Design review of a minibinder against a halobacterial methyltransferase

The target was methylated-DNA-[protein]-cysteine S-methyltransferase from Halobacteria.

Target sequence: MTYELFARQIELDTTRIAEPRHTIREQLAEYENGRRRQFELTFDFTDGFTGDVHRELRTIAYGDTRTYGQIAERLGTAPIAVGQACARNPIPVVIPCHRVVGTDSLGGYIYPGLKEKLLNFEQANTRETDIATSTGDTTHERF

Starting binder sequence: SREEREEAIRLLKEAYEDMRELGEDFGFLEDSFYDLVRIAREGNDRKVIERVEQLIEYFRENVRNADRILILLRRVLEILQ

This is the structural model for those sequences.
């Protein structure tokens, strides 16, 4: 399945998702519009280590990041193995490999430039929601 | 020994700097080198050997112009084995 996200074409292997393509497109559109932070989709994860990494990636909250080293420590493995599993993500964005970064760098991503866009988008949307629900923790004026 | 551990750490840091000079974004490789230096400082030579072997395989198969990095990593194995 091809989808245009933030003016970039991405590919998703929908054979790993139980829901029909129109449901997936609808949820991606809701994500892009800032109305969805979590996908409500049923996944058939790859068996073994790659699937274990993909399951762990789903624990990274919208607007947050983890390092390759942090994921590796959690799973008892090396950061290079985590990076390789991230590169094997069949459904990018839905499984949030864009939320895994290096300690001192953004890290690689299958779609150049999209990772930074996704992270900035999520962080900005989190900050706006925090302003709307919390009035005491920001110096920014409400609009 | 302590001397062997310190030399292994020096070689790992030198290989890291060579990797950085390749000019690509190697986030998981960066984290791999940080992890290795930490493990070496803890004195866990067996785990350092295991992780260096993984890095050697990756650099051989996926990274161009890594000859000096591979030399340095193989030297770490020689020191610790």
């Amino acid at each position: 399945m091809t989808y245009e996200l933030f003016a970039r074409q991405i590919e998703l292997d929908t054979t790993r998702i139980a829901e029909p393509r129109h449901t997936i497109r609808e949820q991606l559109a809701e994500y892009e519009n800032g109305r969805r932070r979590q996908f409500e989709l049923t996944f058939d994860f790859t068996d073994g280590f790659t699937g274990d990494v993909h399951r762990e990636l789903r624990t990274i909250a919208y607007g947050d990041t983890r390092t390759y080293g942090q994921i590796a420590e959690r799973l008892g493995t090396a950061p290079i193995a985590v990076g390789q599993a991230c590169a094997r993500n069949p459904i990018p964005v839905v499984i949030p490999c864009h939320r895994v970064v290096g300690t001192d760098s953004l890290g690689g991503y299958i779609y150049p430039g999209l990772k930074e866009k996704l992270l900035n988008f999520e962080q900005a949307n989190t900050r706006e929601t925090d302003i709307a629900t919390s009035t005491g923790d920001t110096t920014h004026e409400r609009f | 020994s302590r001397e062997e551990r310190e030399e292994a750490i020096r070689l790992l840091k030198e290989a890291y700097e060579d990797m950085r000079e390749l000019g690509e974004d190697f986030g998981f490789l960066e984290d791999s080198f940080y992890d290795l230096v930490r493990i070496a400082r803890e004195g866990n030579d067996r785990k350092v050997i295991e992780r260096v072997e993984q890095l050697i395989e990756y650099f051989r198969e996926n990274v161009r112009n890594a000859d000096r990095i591979l030399i340095l990593l193989r030297r770490v194995l020689e020191i610790l084995q």

Binding was never measured, and every structure and outcome described here was computed by a predictive model.

Round 1 tested D31L in the binder's second helix. D31 hydrogen-bonded to the target backbone at Y68, G69 and T103 and to the T103 side chain, while resting against Y68, G69 and P79. The modelled interaction got much weaker, and the binder could not be placed reliably. A leucine side chain cannot accept hydrogen bonds, so it probably left this polar pocket unsatisfied.

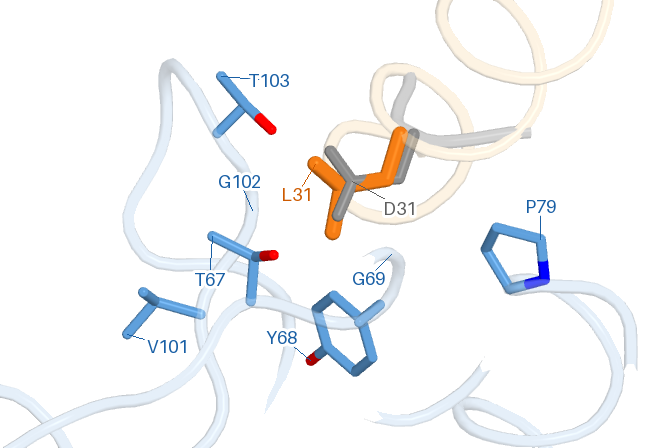
D31L laid onto the earlier design's pose, with the old side chain in gray, the new one in orange and target residues, including Y68, G69 and T103, in blue. Each close-up shows one of several predicted models, with close polar atoms joined by dashes; the discussion ignores those that don't recur across predictions.

Round 2 made D35W, one helical turn along, where the aspartate only grazed target P79. The edit was predicted to weaken binding. No dependable arrangement of the complex emerged, but the large double ring of tryptophan may have fitted poorly beside the proline.

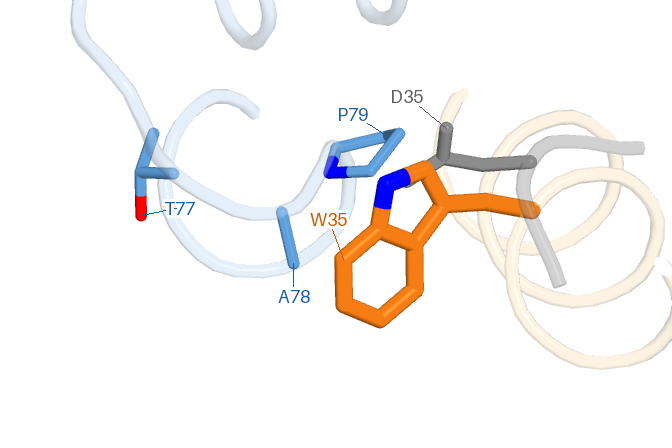
D35W beside target T77, A78 and P79.

In round 3, Y58L replaced a tyrosine in the binder's third helix that lay against target I80. Predicted binding fell sharply, and the binder's position became uncertain. Since leucine is also hydrophobic, the likely loss was the reach and broad face of the aromatic ring.

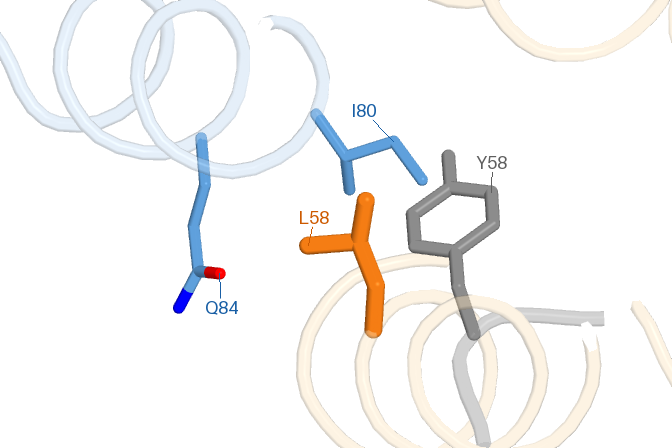
Y58L with target I80 and Q84.

Round 4, E30D, shortened a second-helix side chain that hydrogen-bonded to S105 in a target loop. The modelled interaction was essentially unchanged, and the edit was not kept. Aspartate made the same bond, suggesting that a carboxylate could reach the serine at either length.

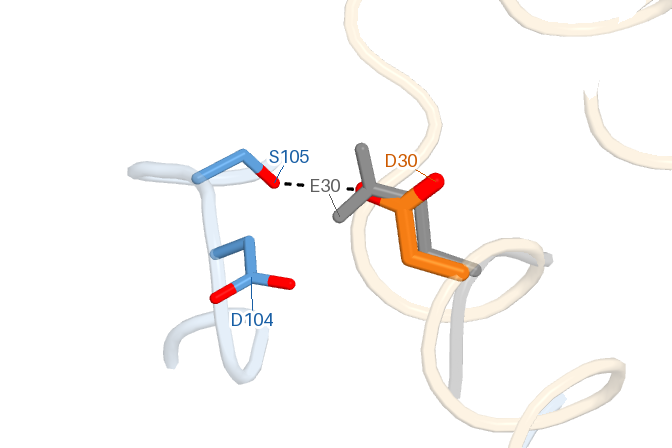
E30D next to target D104 and S105.

Round 5 introduced Q54L in the third helix, where the glutamine brushed target A78 and I80. Predicted binding held level, so the starting design remained the current lead. Leucine touched those residues just as lightly, apparently too distant to bury much surface. Elsewhere, binder K13 and Y16 met target F143, and binder Y34 met target R142, with no evident benefit.

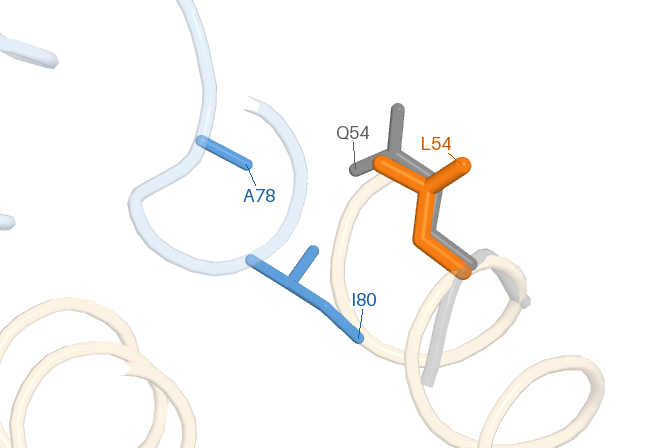
Q54L near target A78 and I80.

Round 6 combined L29F + Y34V in the second helix. L29 sat against target I80, while Y34 lay across target T103 and D104 and hydrogen-bonded to the latter. Together the edits weakened the modelled interaction and left no trustworthy structure. Crowding at binder position 29 or loss of the ring and hydroxyl at 34 could have been responsible, and this round could not separate them.

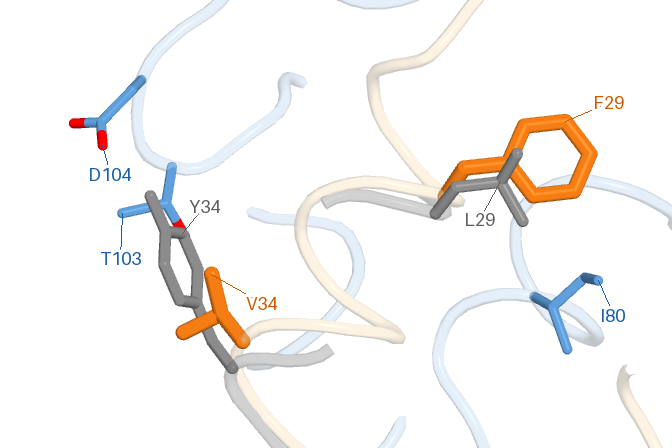
L29F + Y34V with target I80, T103 and D104.

Round 7 made D25L in the loop before the binder's second helix. D25 hydrogen-bonded to target S105 and to the backbone of target G107, against which it also rested. The edit was predicted to weaken binding greatly, and the docking was unresolved. As at binder position 31, leucine probably removed the hydrogen bonds that anchored a polar patch.

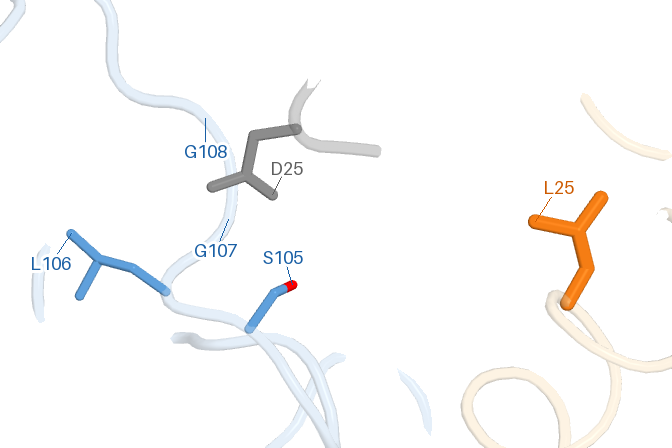
D25L laid onto the earlier design's pose, beside target S105, L106, G107 and G108.

Round 8 took L29F alone, changing the leucine that touched target I80. The modelled interaction got weaker, again without a reliable placement. This edit was therefore enough to do harm, perhaps because the rigid ring crowded the side chains gathered around that isoleucine. The separate effect of Y34V remained unknown.

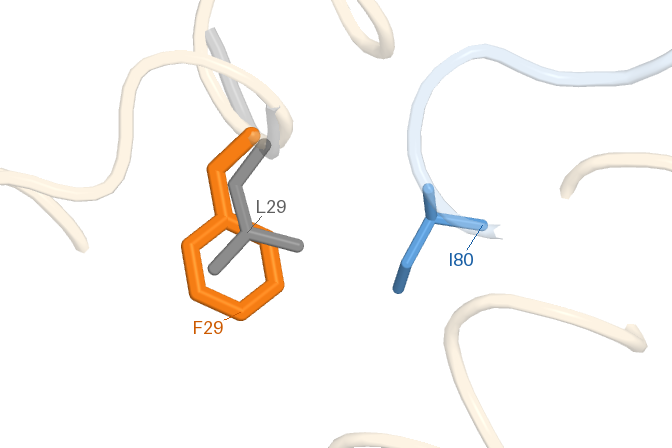
L29F beside target I80.

In round 9, E30R reversed the charge of the glutamate bonded to target S105. A large loss of predicted binding followed, with no contacts that could be trusted. The nearby target D104 might have seemed to invite a positive charge, but the tolerance of E30D suggested that a shorter hydrogen-bond acceptor for the serine mattered more.

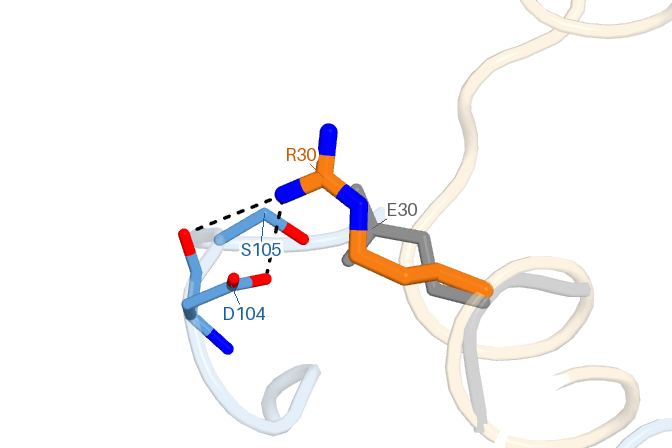
E30R with target D104 and S105.

Round 10, D31E, lengthened the aspartate that engaged the target backbone at Y68, G69 and T103. It was predicted to weaken binding, though less severely than D31L, and the binding geometry was uncertain. Because the charge was preserved, the pocket seemed to need the carboxylate at the particular distance that aspartate provided.

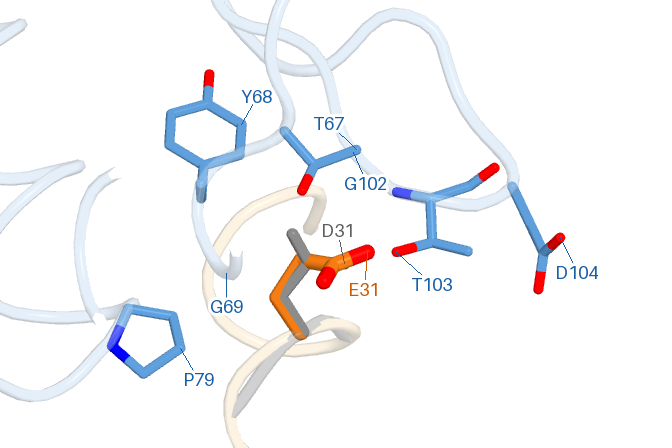
D31E laid onto the earlier design's pose, among target residues including Y68, G69, P79 and T103.

Round 11 paired E30R + L55R. E30 bonded to target S105, and L55, in the binder's third helix, made only glancing contact with target I80. The modelled interaction became far weaker, and no convincing complex formed. E30R had already done comparable harm alone, so little could be concluded about L55R.

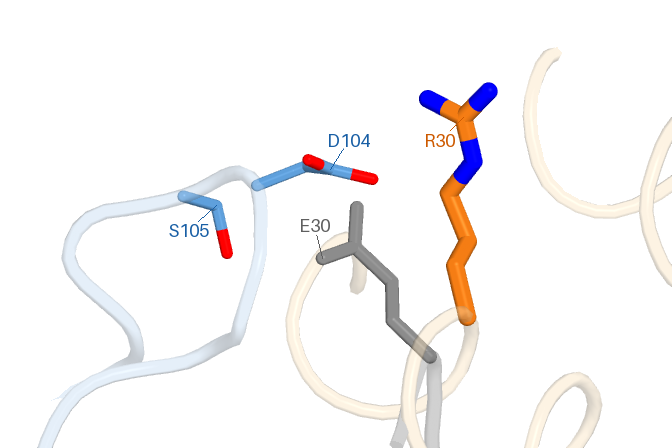
The E30R edit of the pair, laid onto the earlier design's pose near target D104 and S105.

Round 12 tried Y34H, exchanging the ring that covered target T103 and D104 and bonded to the latter. Predicted binding stayed about the same, and tyrosine was retained. Histidine kept the hydrogen bond but lost the packing. Binder Y16 gained a bond to target D104 and binder D31 touched target G102, while binder E30 came close to the like charge of target D104. These changes may have balanced out.

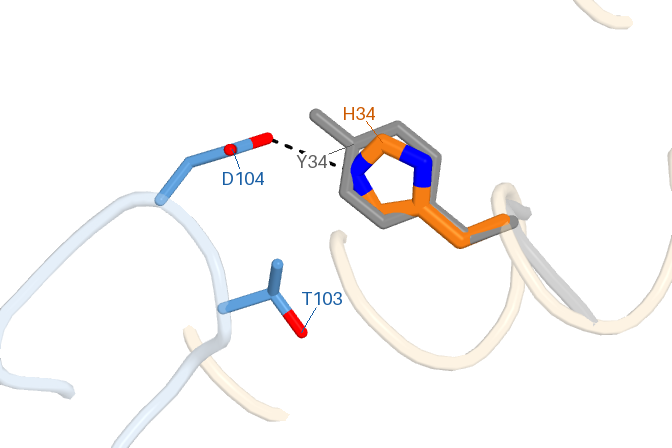
Y34H against target T103 and D104.

Round 13 made R5E + I39L, in the binder's first and second helices respectively. Neither original residue had a lasting contact with the target. The modelled interaction got stronger, and this variant became the current lead. The new residues made no lasting contact either, although binder R51 now leaned on target T77 and binder E30 sat near the like-charged target D104. The contacts did not explain the gain, and neither edit could be credited alone.

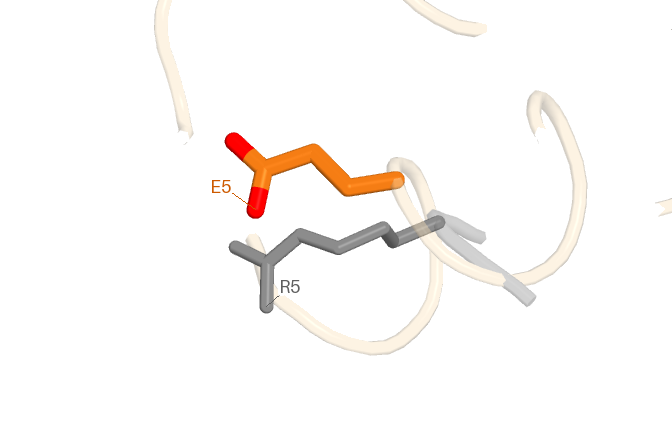
The R5E edit of the pair, with no target residue close enough to be drawn.

Round 14 applied Y34R to the current lead, in which Y34 touched target T103 and F143 and hydrogen-bonded to target D104. Binding was predicted to weaken, and the complex was poorly defined. Arginine could in principle have paired with the aspartate, but the results with tyrosine and histidine suggested that a polar ring suited this site better than a long, flexible chain.

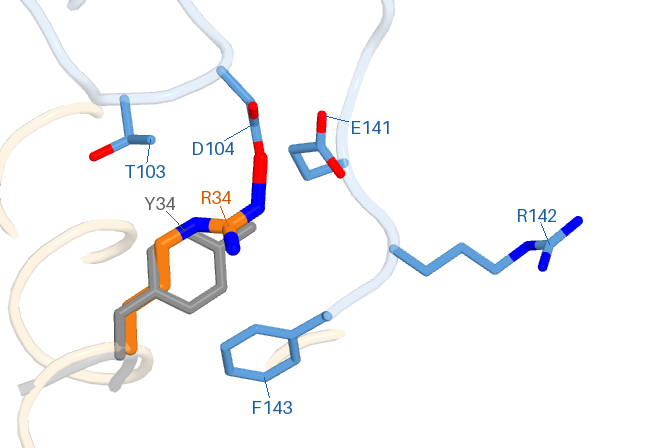
Y34R with target T103, D104, E141, R142 and F143.

Round 15 tested R51T in the third helix. R51 hydrogen-bonded to the backbone of target T77 and lay along target T77 and A78. The edit was predicted to strengthen binding and joined the current lead. Threonine kept only the A78 contact, but binder Q54 and L55 now settled against target I80, and binder D31 traded its packing against target G69 for G102. A smaller side chain may have let the third helix sit closer, outweighing the lost hydrogen bond.

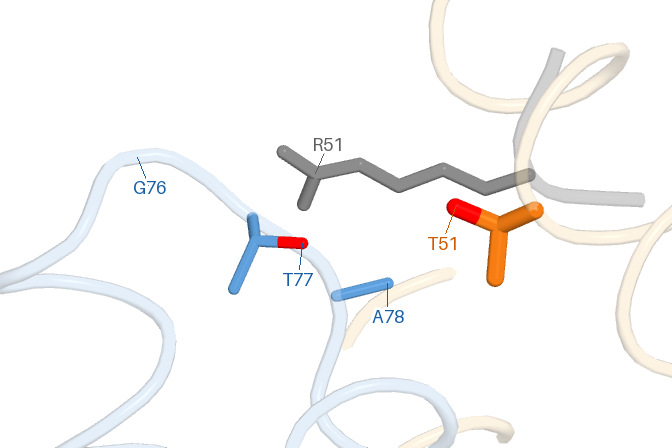
R51T beside target G76, T77 and A78.

Round 16 made D35Y, replacing an aspartate that by then rested on target P79. The modelled interaction got much stronger, and the edit was kept. Tyrosine spread over target A78 and P79, while binder L29 lost its contact with target I80. Aromatic rings often stack well on proline, and a single ring may have fitted where tryptophan had not. However, D35W had been tested before the three retained edits, so the surroundings could also have mattered.

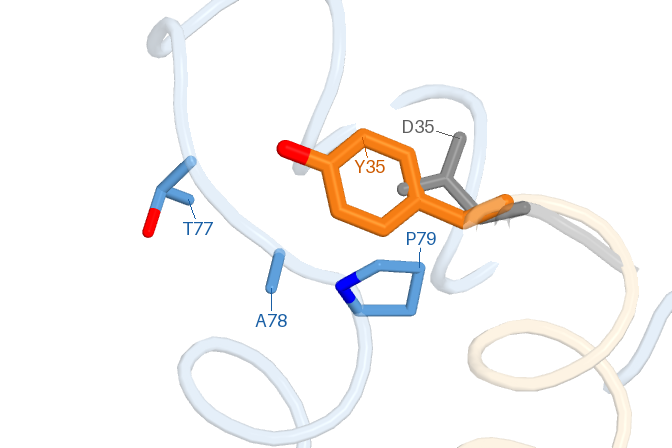
D35Y with target T77, A78 and P79.

The best design carried R5E + D35Y + I39L + R51T. It was predicted to bind far more strongly than the starting design, and its interface was modelled with confidence.

Final binder sequence: SREEEEEAIRLLKEAYEDMRELGEDFGFLEDSFYYLVRLAREGNDRKVIETVEQLIEYFRENVRNADRILILLRRVLEILQ

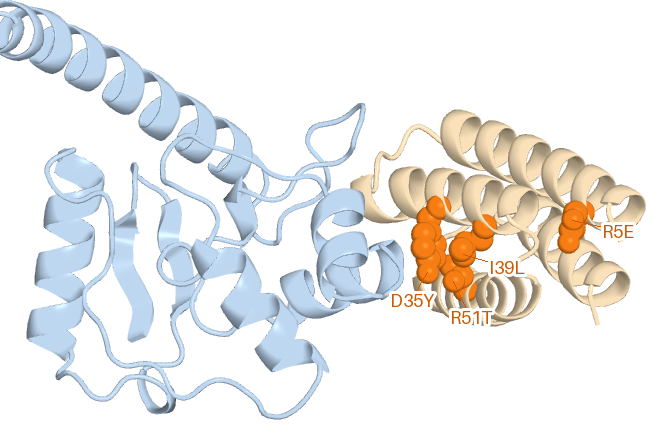
The whole final complex, with the target in pale blue, the binder in pale orange and the side chains that differ from the start as orange spheres.

Overall, the predictions favored a binder that offered carboxylates to the target's exposed backbone and hydroxyl groups. Binder position 31 was best served by aspartate, bonded to target Y68, G69 and T103, with even glutamate falling short. Target S105 was met by binder D25 and by an acid of either length at binder position 30. At binder position 34, the preference was for a ring able to hydrogen-bond to target D104, either tyrosine or histidine.

Over the nonpolar patch formed by target A78, P79 and I80, the predictions favored close-fitting side chains: tyrosine at binder positions 35 and 58 and a small threonine at 51, with binder Q54 and L55 alongside. Binder F28 lay against target Y68, I80 and G83, and binder S32 bonded to the backbone of target I80, though neither was varied. The binder edits that the predictions argued against were leucine at 25, 31 or 58, arginine at 30 or 34, phenylalanine at 29 and, at least in the starting design, tryptophan at 35.